# Nanobody mutations against a bacterial DUF5348 domain-containing protein

Target sequence: MQPLLQPLRIPAGWLVQYNNGLYEIDPNPELVPEADGWWIFKEDMLTLWHERHNRLLDVGWYPEGNLEEGHYGLVMYEGDFTGELLYEFKTRDRTVLVAEIERLLWEVSCT

Starting nanobody (VHH), numbered sequentially along the chain: QVQLQESGGGLVQAGESLRLSCAASGGTISTYTMGWFRQAPGKEREFVASISRLSDYPYAMDFVKGRFTISRDNSKNTLYLQMNSLKPEDTAVYYCAARRGPRRLMDPDEVNYWGQGTQVTVSS

Folding the sequences together gives this model.
């Protein structure tokens, strides 16, 4: 059964550049079959871009497929990955991740 | 622009070990995903090992797994490749590589900055 996408409150100004899935499922190795970790918990989950402020926000799981030792990675760049790294955050907690994503998105939109 | 300079190559006998170093200048290695590639005579440059920017997680090819260990020391701005149990087929020029962004490095086409290379020769 495919998990549902994580609902996010995305303010105006942000565009979805890439969505390979940030799912509403916790990284619990006892609940996620080993064969599914690689496609649920991957490096390229979600990428958002704010055109006006030229900000890239990228979300992934590192290392890909490793639920036991991995973590969500949340980064923000000026422009794209060749630009300045503006922010970096790591957590294993999906609720903390979602709160931090929404906080950053709002902060950029209100600037 | 980061500049990468490899050292530690040389001639060794099969079964011996070498430690390669890659000193970085003009940039901080902790802001890149770093890796090692190699090129044997007459062959394409191939991936050996890399270390993720976000987790220090090593990726390595199966043929070197258990024998080669990639690591980095951010305080010295230096990347390392510990090569144990060397075999003649490990003979190649070894290149340090850096990729911008958080994602893993496994393909030469993903590299933004290359080192100059250091020769490793393993005699039987």
């Amino acid at each position: 059964m495919q998990p549902l996408l994580q609902p996010l409150r995305i303010p105006a100004g942000w565009l979805v550049q890439y969505n390979n899935g940030l799912y509403e499922i916790d990284p619990n190795p006892e609940l996620v079959p080993e064969a599914d970790g690689w496609w649920i918990f991957k490096e390229d989950m979600l990428t958002l871009w704010h055109e006006r402020h030229n900000r890239l926000l990228d979300v992934g799981w590192y290392p890909e497929g490793n639920l036991e030792e991995g973590h969500y990675g949340l980064v923000m760049y000026e422009g794209d990955f060749t630009g300045e790294l503006l922010y970096e955050f790591k957590t294993r907690d999906r609720t903390v991740l979602v709160a931090e994503i929404e906080r950053l998105l709002w902060e950029v939109s209100c600037t | 622009q980061v500049q990468l300079q490899e050292s530690g190559g040389g001639l060794v006998q099969a079964g011996e070990s070498l430690r390669l170093s890659c000193a970085a200048s003009g940039g901080t290695i902790s802001t890149y995903t770093m890796g090692w590639f190699r090129q044997a005579p007459g062959k394409e440059r191939e991936f050996v090992a890399s270390i993720s920017r976000l987790s220090d997680y090593p990726y390595a090819m199966d043929f070197v797994k258990g024998r080669f260990t990639i690591s980095r020391d951010n305080s010295k701005n230096t990347l390392y490749l510990q090569m144990n149990s060397l075999k003649p087929e490990d003979t190649a020029v070894y290149y340090c590589a850096a990729r911008r962004g958080p994602r893993r490095l496994m393909d030469p086409d993903e590299v933004n900055y290359w080192g100059q290379g250091t020769q490793v020769t393993v005699s039987s």

All structures and binding outcomes here are in silico predictions, with nothing measured.

## CDR2 and the target's strands

In silico, Y57D should lower affinity for the target. In the starting design, our first reference, the binder's CDR2 residue Tyr57 rests against target Pro63. With aspartate there, the mutant cannot be placed reliably. A short, charged side chain is probably a poor substitute for an aromatic ring lying against proline.

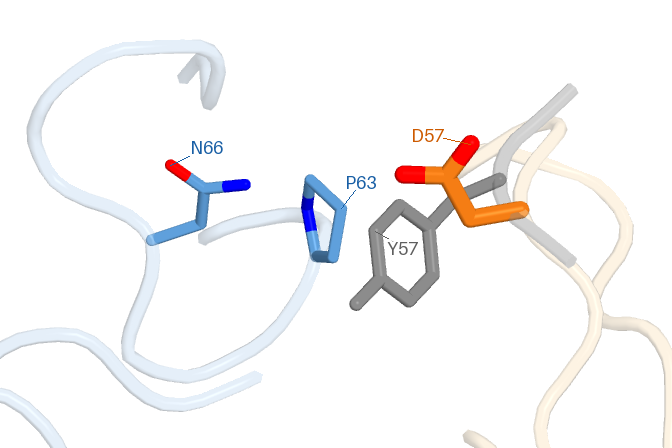
Y57D near target Pro63 and Asn66, with the old side chain gray, the new one orange and target residues blue. Dashes in these pictures mark polar contacts in a single prediction; the text follows the consensus of the predictions, so the two can differ.

Owing to L54R and G101R together, the modelled complex weakens. Binder Leu54 lies against target Tyr62 and Glu88 and makes a backbone hydrogen bond to Lys90, while Gly101 in CDR3 only grazes target Tyr77 and Phe81. The mutant has no dependable pose. Either arginine could crowd its aromatic neighbours, and their effects cannot be separated.

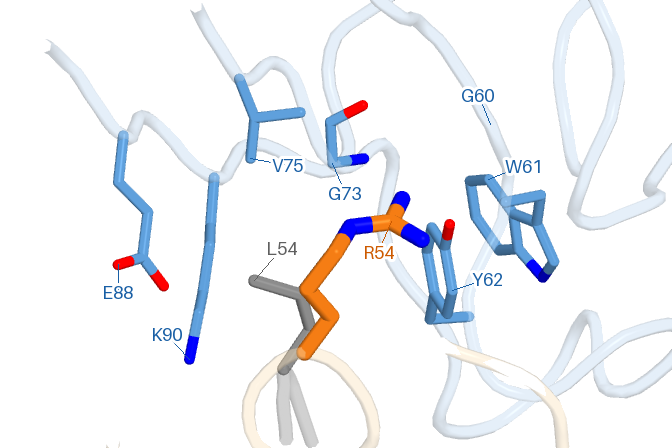
L54R laid onto the reference pose, among target Tyr62, Val75, Glu88 and Lys90.

In the L54I mutant, the binder's predicted hold on the target is stronger. Ile54 keeps the leucine's contacts and also reaches target Gly73, although binder Tyr59 loses its hydrogen bond to target Glu43. Glycine leaves an opening on the face of a strand, which isoleucine's shape may fill better. L54I joins the reference.

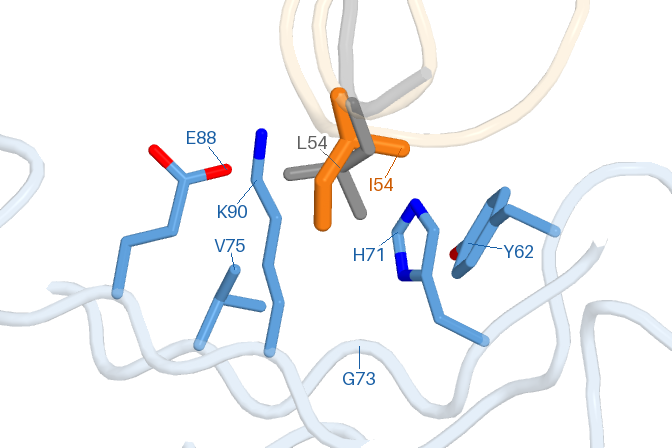
L54I with target Tyr62, Gly73, Glu88 and Lys90.

## CDR3 and the target's loops

With R104W on the binder, computed affinity falls far below the reference. Arg104 in CDR3 forms a salt bridge with target Glu64, lies along Glu43 and hydrogen-bonds to it through the backbone. The tryptophan mutant finds no convincing placement, plausibly because a bulky, neutral ring suits these acidic loops poorly.

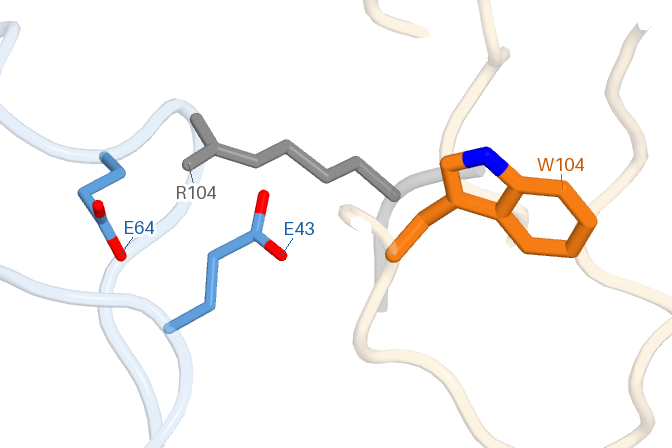
R104W beside target Glu43 and Glu64.

The G101Y mutant is predicted to bind much more weakly than the reference. Binder Gly101 makes only glancing contact with target Tyr77 and Phe81, yet tyrosine leaves the pose unresolved. There may be no room for a ring, or CDR3 may need a backbone shape that glycine adopts easily.

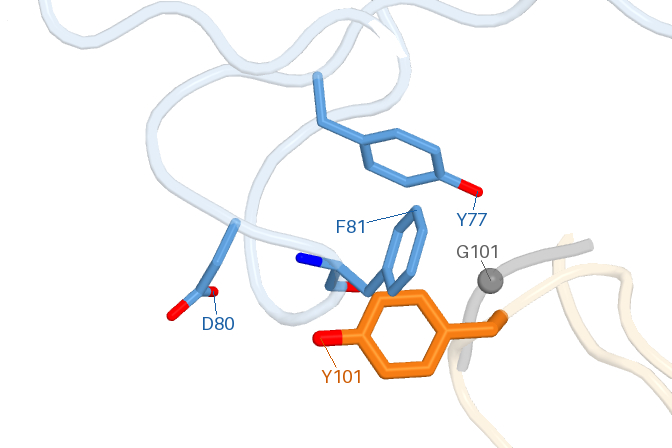
G101Y laid onto the reference pose, near target Tyr77, Asp80 and Phe81.

## The Val75 and Tyr62 surface

In silico, R53W with R104K should raise affinity for the target. Binder Arg53 in CDR2 forms a salt bridge with target Glu88, whereas Trp53 spreads across Val75, Leu85 and Glu88. Lys104 keeps the arginine's contacts and adds a salt bridge to target Glu43.

Elsewhere on the binder, Thr31 meets target Leu85, Ile54 gains a backbone hydrogen bond to His71 but leaves Glu88, and Arg103 trades a hydrogen bond to Thr47 for contact with Glu43. Covering hydrophobic surface and improving charge pairing could both help, so neither mutation gets sole credit. Both enter the reference.

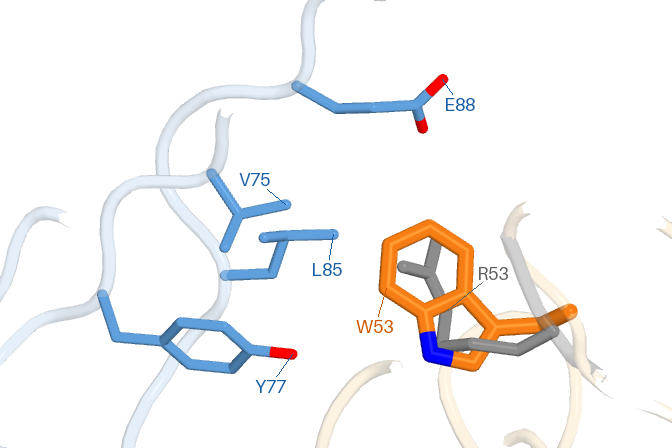
R53W over target Val75, Tyr77, Leu85 and Glu88.

Owing to I54T, the predicted complex weakens sharply. Binder Thr54 still touches target Tyr62, but the backbone hydrogen bonds that Ile54 makes to His71 and Lys90 are gone. Threonine branches like isoleucine, so branching alone is not enough. Nonpolar bulk seems necessary to seat this part of CDR2.

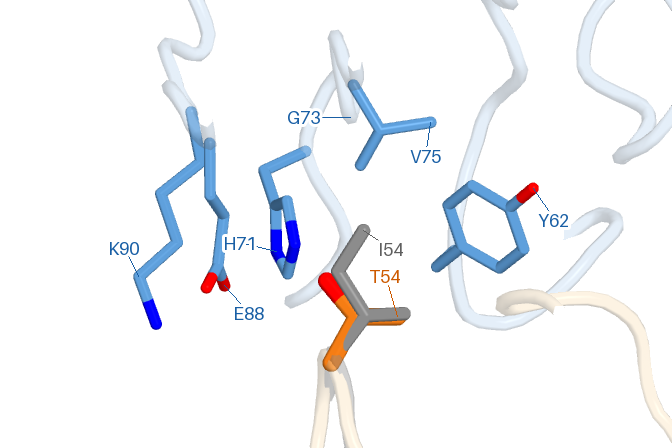
I54T with target Tyr62, His71 and Lys90.

In the S55W mutant, the binder's modelled grip is weaker. Binder Ser55 touches target Tyr62 and Pro63, while Trp55 reaches Tyr62, His71, Gly73, Val75 and Lys90. The pose shifts: binder Trp53 leaves target Leu85 and Glu88, and Ile54 moves from Tyr62 to Leu85. Binder Thr31 picks up target Tyr77, and binder Tyr57 meets Tyr62. The large ring apparently wins its contacts by displacing well-seated neighbours.

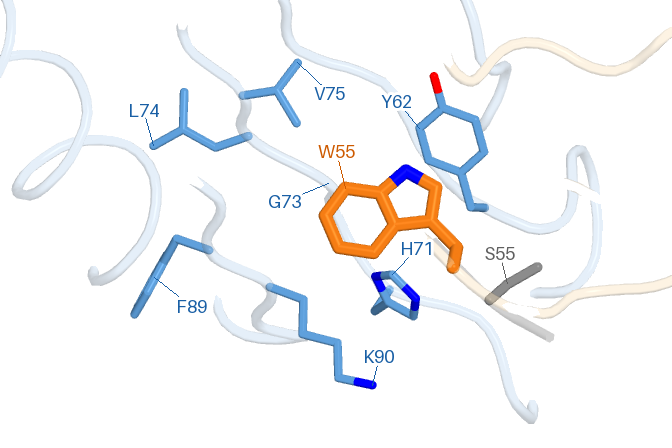
S55W among target Tyr62, His71, Gly73, Val75 and Lys90.

With the reversion I54L on the binder, predicted affinity decreases relative to the reference. Leu54 keeps target Tyr62 and the backbone bond to His71, but now leans on Lys90 without hydrogen-bonding to it. Binder Tyr57 gains a hydrogen bond and contact with target Glu69, and binder Tyr59 bonds to Glu43 again as Arg103 leaves it. The contacts alone do not settle the result, but isoleucine is favored over leucine in both backgrounds.

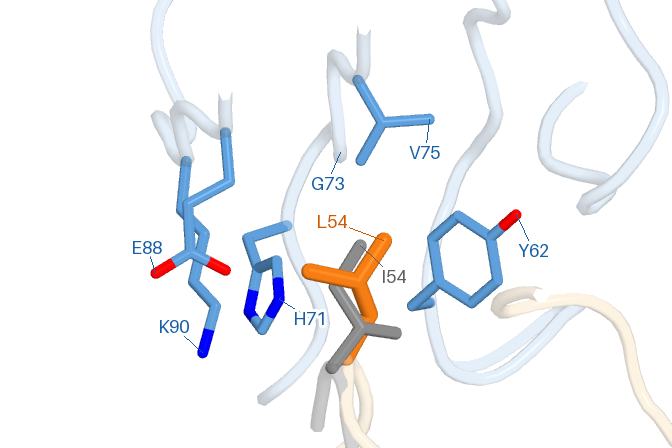
I54L with target Tyr62, His71, Gly73 and Lys90.

## The aromatic patch and its borders

The P102V mutant is expected to show far weaker binding than the reference. Binder Pro102 in CDR3 nestles against target Tyr62 and Phe81; valine keeps Tyr62 but swaps Phe81 for Val75. Binder Arg100 also loses Phe81, while Tyr59 regains its bond to target Glu43. Since valine is similarly small and nonpolar, proline's ring shape and backbone rigidity are probably what matter.

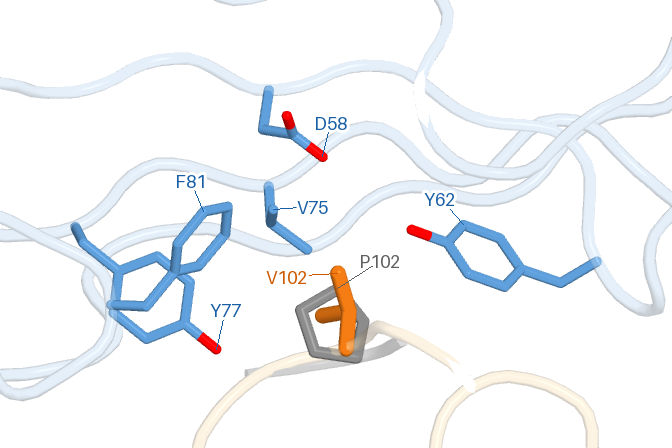
P102V near target Tyr62, Val75 and Phe81.

In silico, P102H with K104Y should greatly lower affinity. The pair replaces the binder's proline against target Tyr62 and Phe81 and its lysine paired with Glu43 and Glu64, and no trustworthy pose results. Losing either the rigid ring or the positive charge could be responsible.

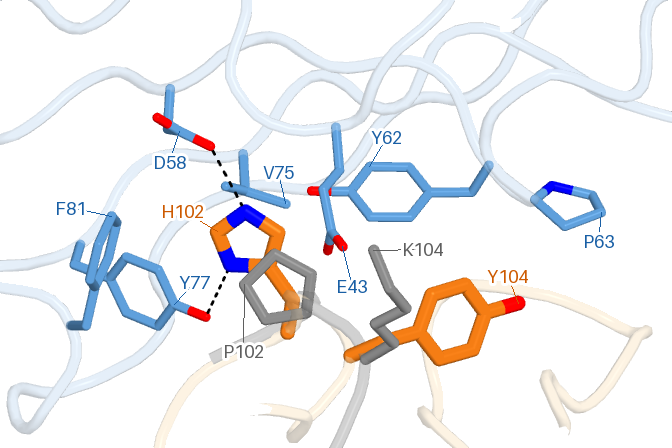
P102H and K104Y with target Glu43, Tyr62, Pro63 and Phe81.

Owing to Y57G, the computed complex loosens. Without its ring, binder residue 57 leaves target Pro63 and finds no lasting partner. Binder Ser55 also loses target Tyr62, although Tyr59 bonds to Glu43. Glycine brings no charge, so this result and Y57D together suggest that the tyrosine itself is useful.

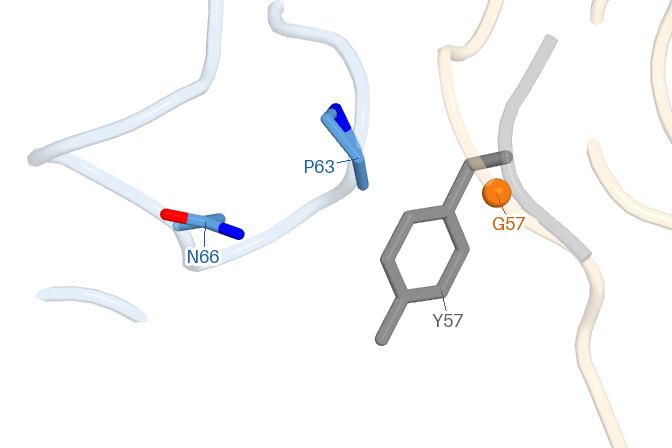
Y57G near target Pro63 and Asn66.

In the K104F mutant, the binder's hold is predicted to be weaker. Phe104 keeps the backbone hydrogen bond and contact with target Glu43, but cannot form the lysine's salt bridges to Glu43 and Glu64. Binder Arg103 regains its bond to target Thr47, and Thr31 loses Leu85. A ring can evidently fit here, which points to the missing charge as the likely cost.

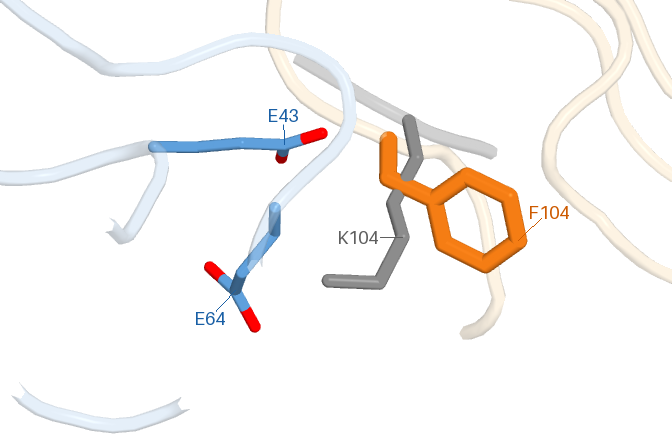
K104F beside target Glu43 and Glu64.

With Y57H and P102S on the binder, modelled affinity drops far below the reference. The tyrosine against target Pro63 and the proline against Tyr62 and Phe81 both give way to more polar residues, and the binding pose becomes uncertain. Each position is sensitive when mutated alone, so the loss cannot be assigned to either.

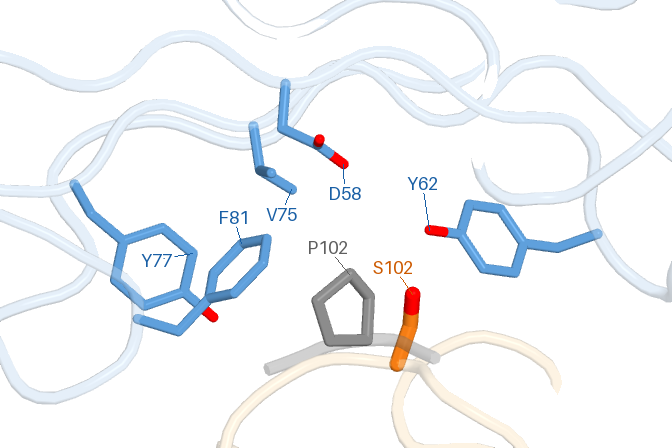
P102S laid onto the reference pose, near target Tyr62, Tyr77 and Phe81.

## Around Asp44, Asp58 and Phe81

The R103K mutant is predicted to bind more strongly than the reference. Binder Arg103 in CDR3 touches target Glu43, Asp44 and Phe81 and forms a salt bridge with Asp58. Lys103 bridges to both Asp44 and Asp58, hydrogen-bonds to Tyr62 and the Glu43 backbone, and lies against Tyr62 and Phe81.

Its compact ammonium group seems to fit this cluster of oxygens better than arginine's broad, flat tip. The predicted gain comes despite binder Ile54 losing its backbone bond to target Lys90, Ser55 leaving Pro63 and Arg100 leaving Phe81. R103K is carried into the reference.

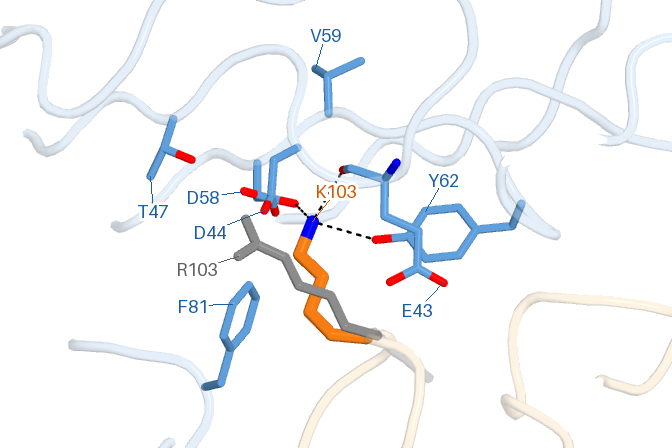
R103K among target Glu43, Asp44, Asp58, Tyr62 and Phe81.

In silico, P102Q should cut affinity severely. In this reference, binder Pro102 is cradled by target Tyr62, Tyr77 and Phe81, and the glutamine mutant cannot be positioned with confidence. A flexible, polar side chain likely supplies neither the fit to these rings nor proline's restraint on the loop.

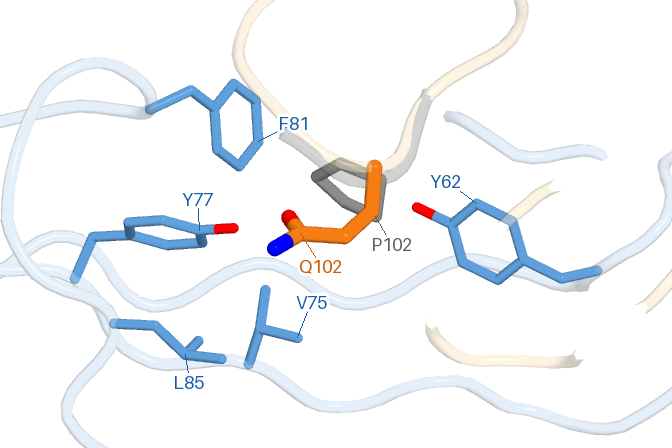
P102Q laid onto the reference pose, near target Tyr62, Tyr77 and Phe81.

Owing to K104L, the complex is expected to weaken. Binder Leu104 retains the backbone hydrogen bond to target Glu43, but loses the lysine's close packing there and its salt bridge to Glu64. Neighbouring Lys103 also loses its hydrogen bond to target Tyr62. As with phenylalanine, the backbone bond alone seems unable to make up for the charge.

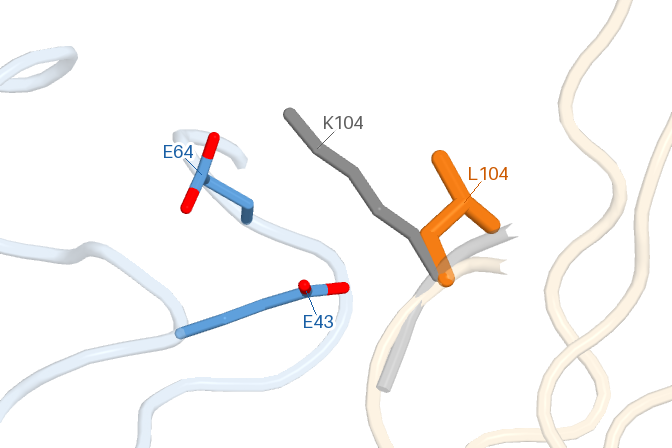
K104L beside target Glu43 and Glu64.

In the W53N and R100M double mutant, the binder's computed hold is weaker. Binder Trp53 covers target Val75, Leu85 and Glu88, whereas Asn53 only brushes Tyr77, Leu85 and Glu88. Met100 stays against target Thr82 but lacks arginine's hydrogen bond to its backbone. Binder Asp56 gains a salt bridge to target Lys90, and Lys103 loses its packing against Tyr62. The lost hydrophobic cover and the lost hydrogen bond may both contribute.

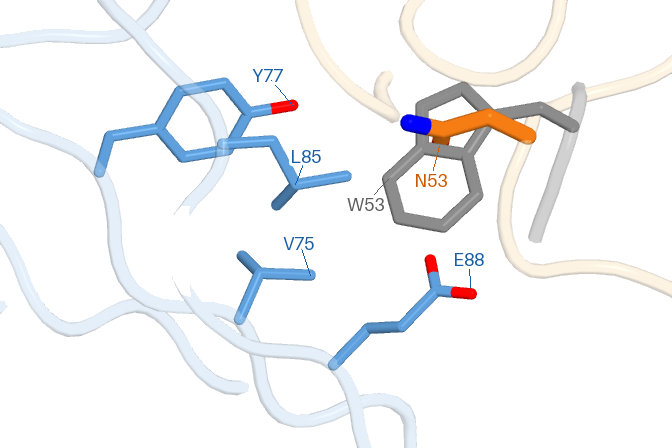
W53N near target Val75, Tyr77, Leu85 and Glu88.

## The whole interface

The best design carries R53W, L54I, R103K and R104K. It is predicted to bind far better than the starting nanobody, and its interface is modelled with confidence.

Final sequence: QVQLQESGGGLVQAGESLRLSCAASGGTISTYTMGWFRQAPGKEREFVASISWISDYPYAMDFVKGRFTISRDNSKNTLYLQMNSLKPEDTAVYYCAARRGPKKLMDPDEVNYWGQGTQVTVSS

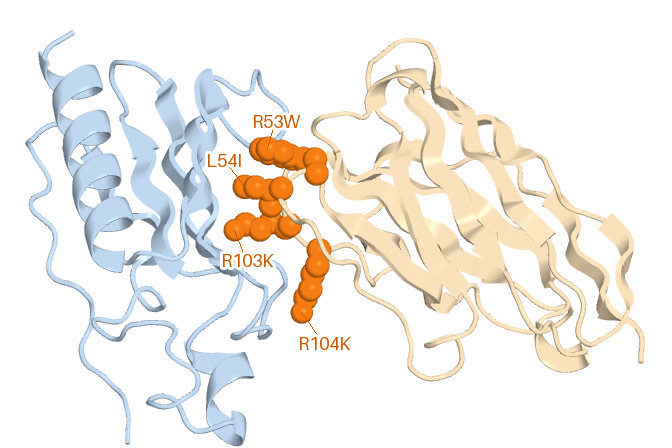
The final complex, with the target pale blue, the binder pale orange and side chains that differ from the start as orange spheres.

Against the target's strands, the predictions favor nonpolar side chains of the right shape in CDR2. Binder Ile54 fits against target Tyr62, Gly73 and Lys90, with a backbone bond to His71. Trp53 covers target Val75, Leu85 and Glu88, supported by Thr31 from CDR1, though its benefit is only seen together with R104K. Position 55 does better with serine than with tryptophan, and position 57 prefers tyrosine against target Pro63.

In CDR3, they favor Gly101 followed by Pro102, which sits among target Tyr62, Tyr77 and Phe81. The acidic surface calls for positive charge: lysine at binder position 103 for target Asp44 and Asp58, and a basic residue at 104 for Glu43 and Glu64. Binder Arg100 supplies a hydrogen bond to the target's Thr82 backbone, but is never tested alone.

The predictions argue against replacing the binder's Pro102, adding bulk at 55 or 101, putting a small polar residue at 54, removing the ring at 57, or placing a neutral hydrophobic residue at 104. Extra contacts are worth little when they displace the residues that already carry the interface.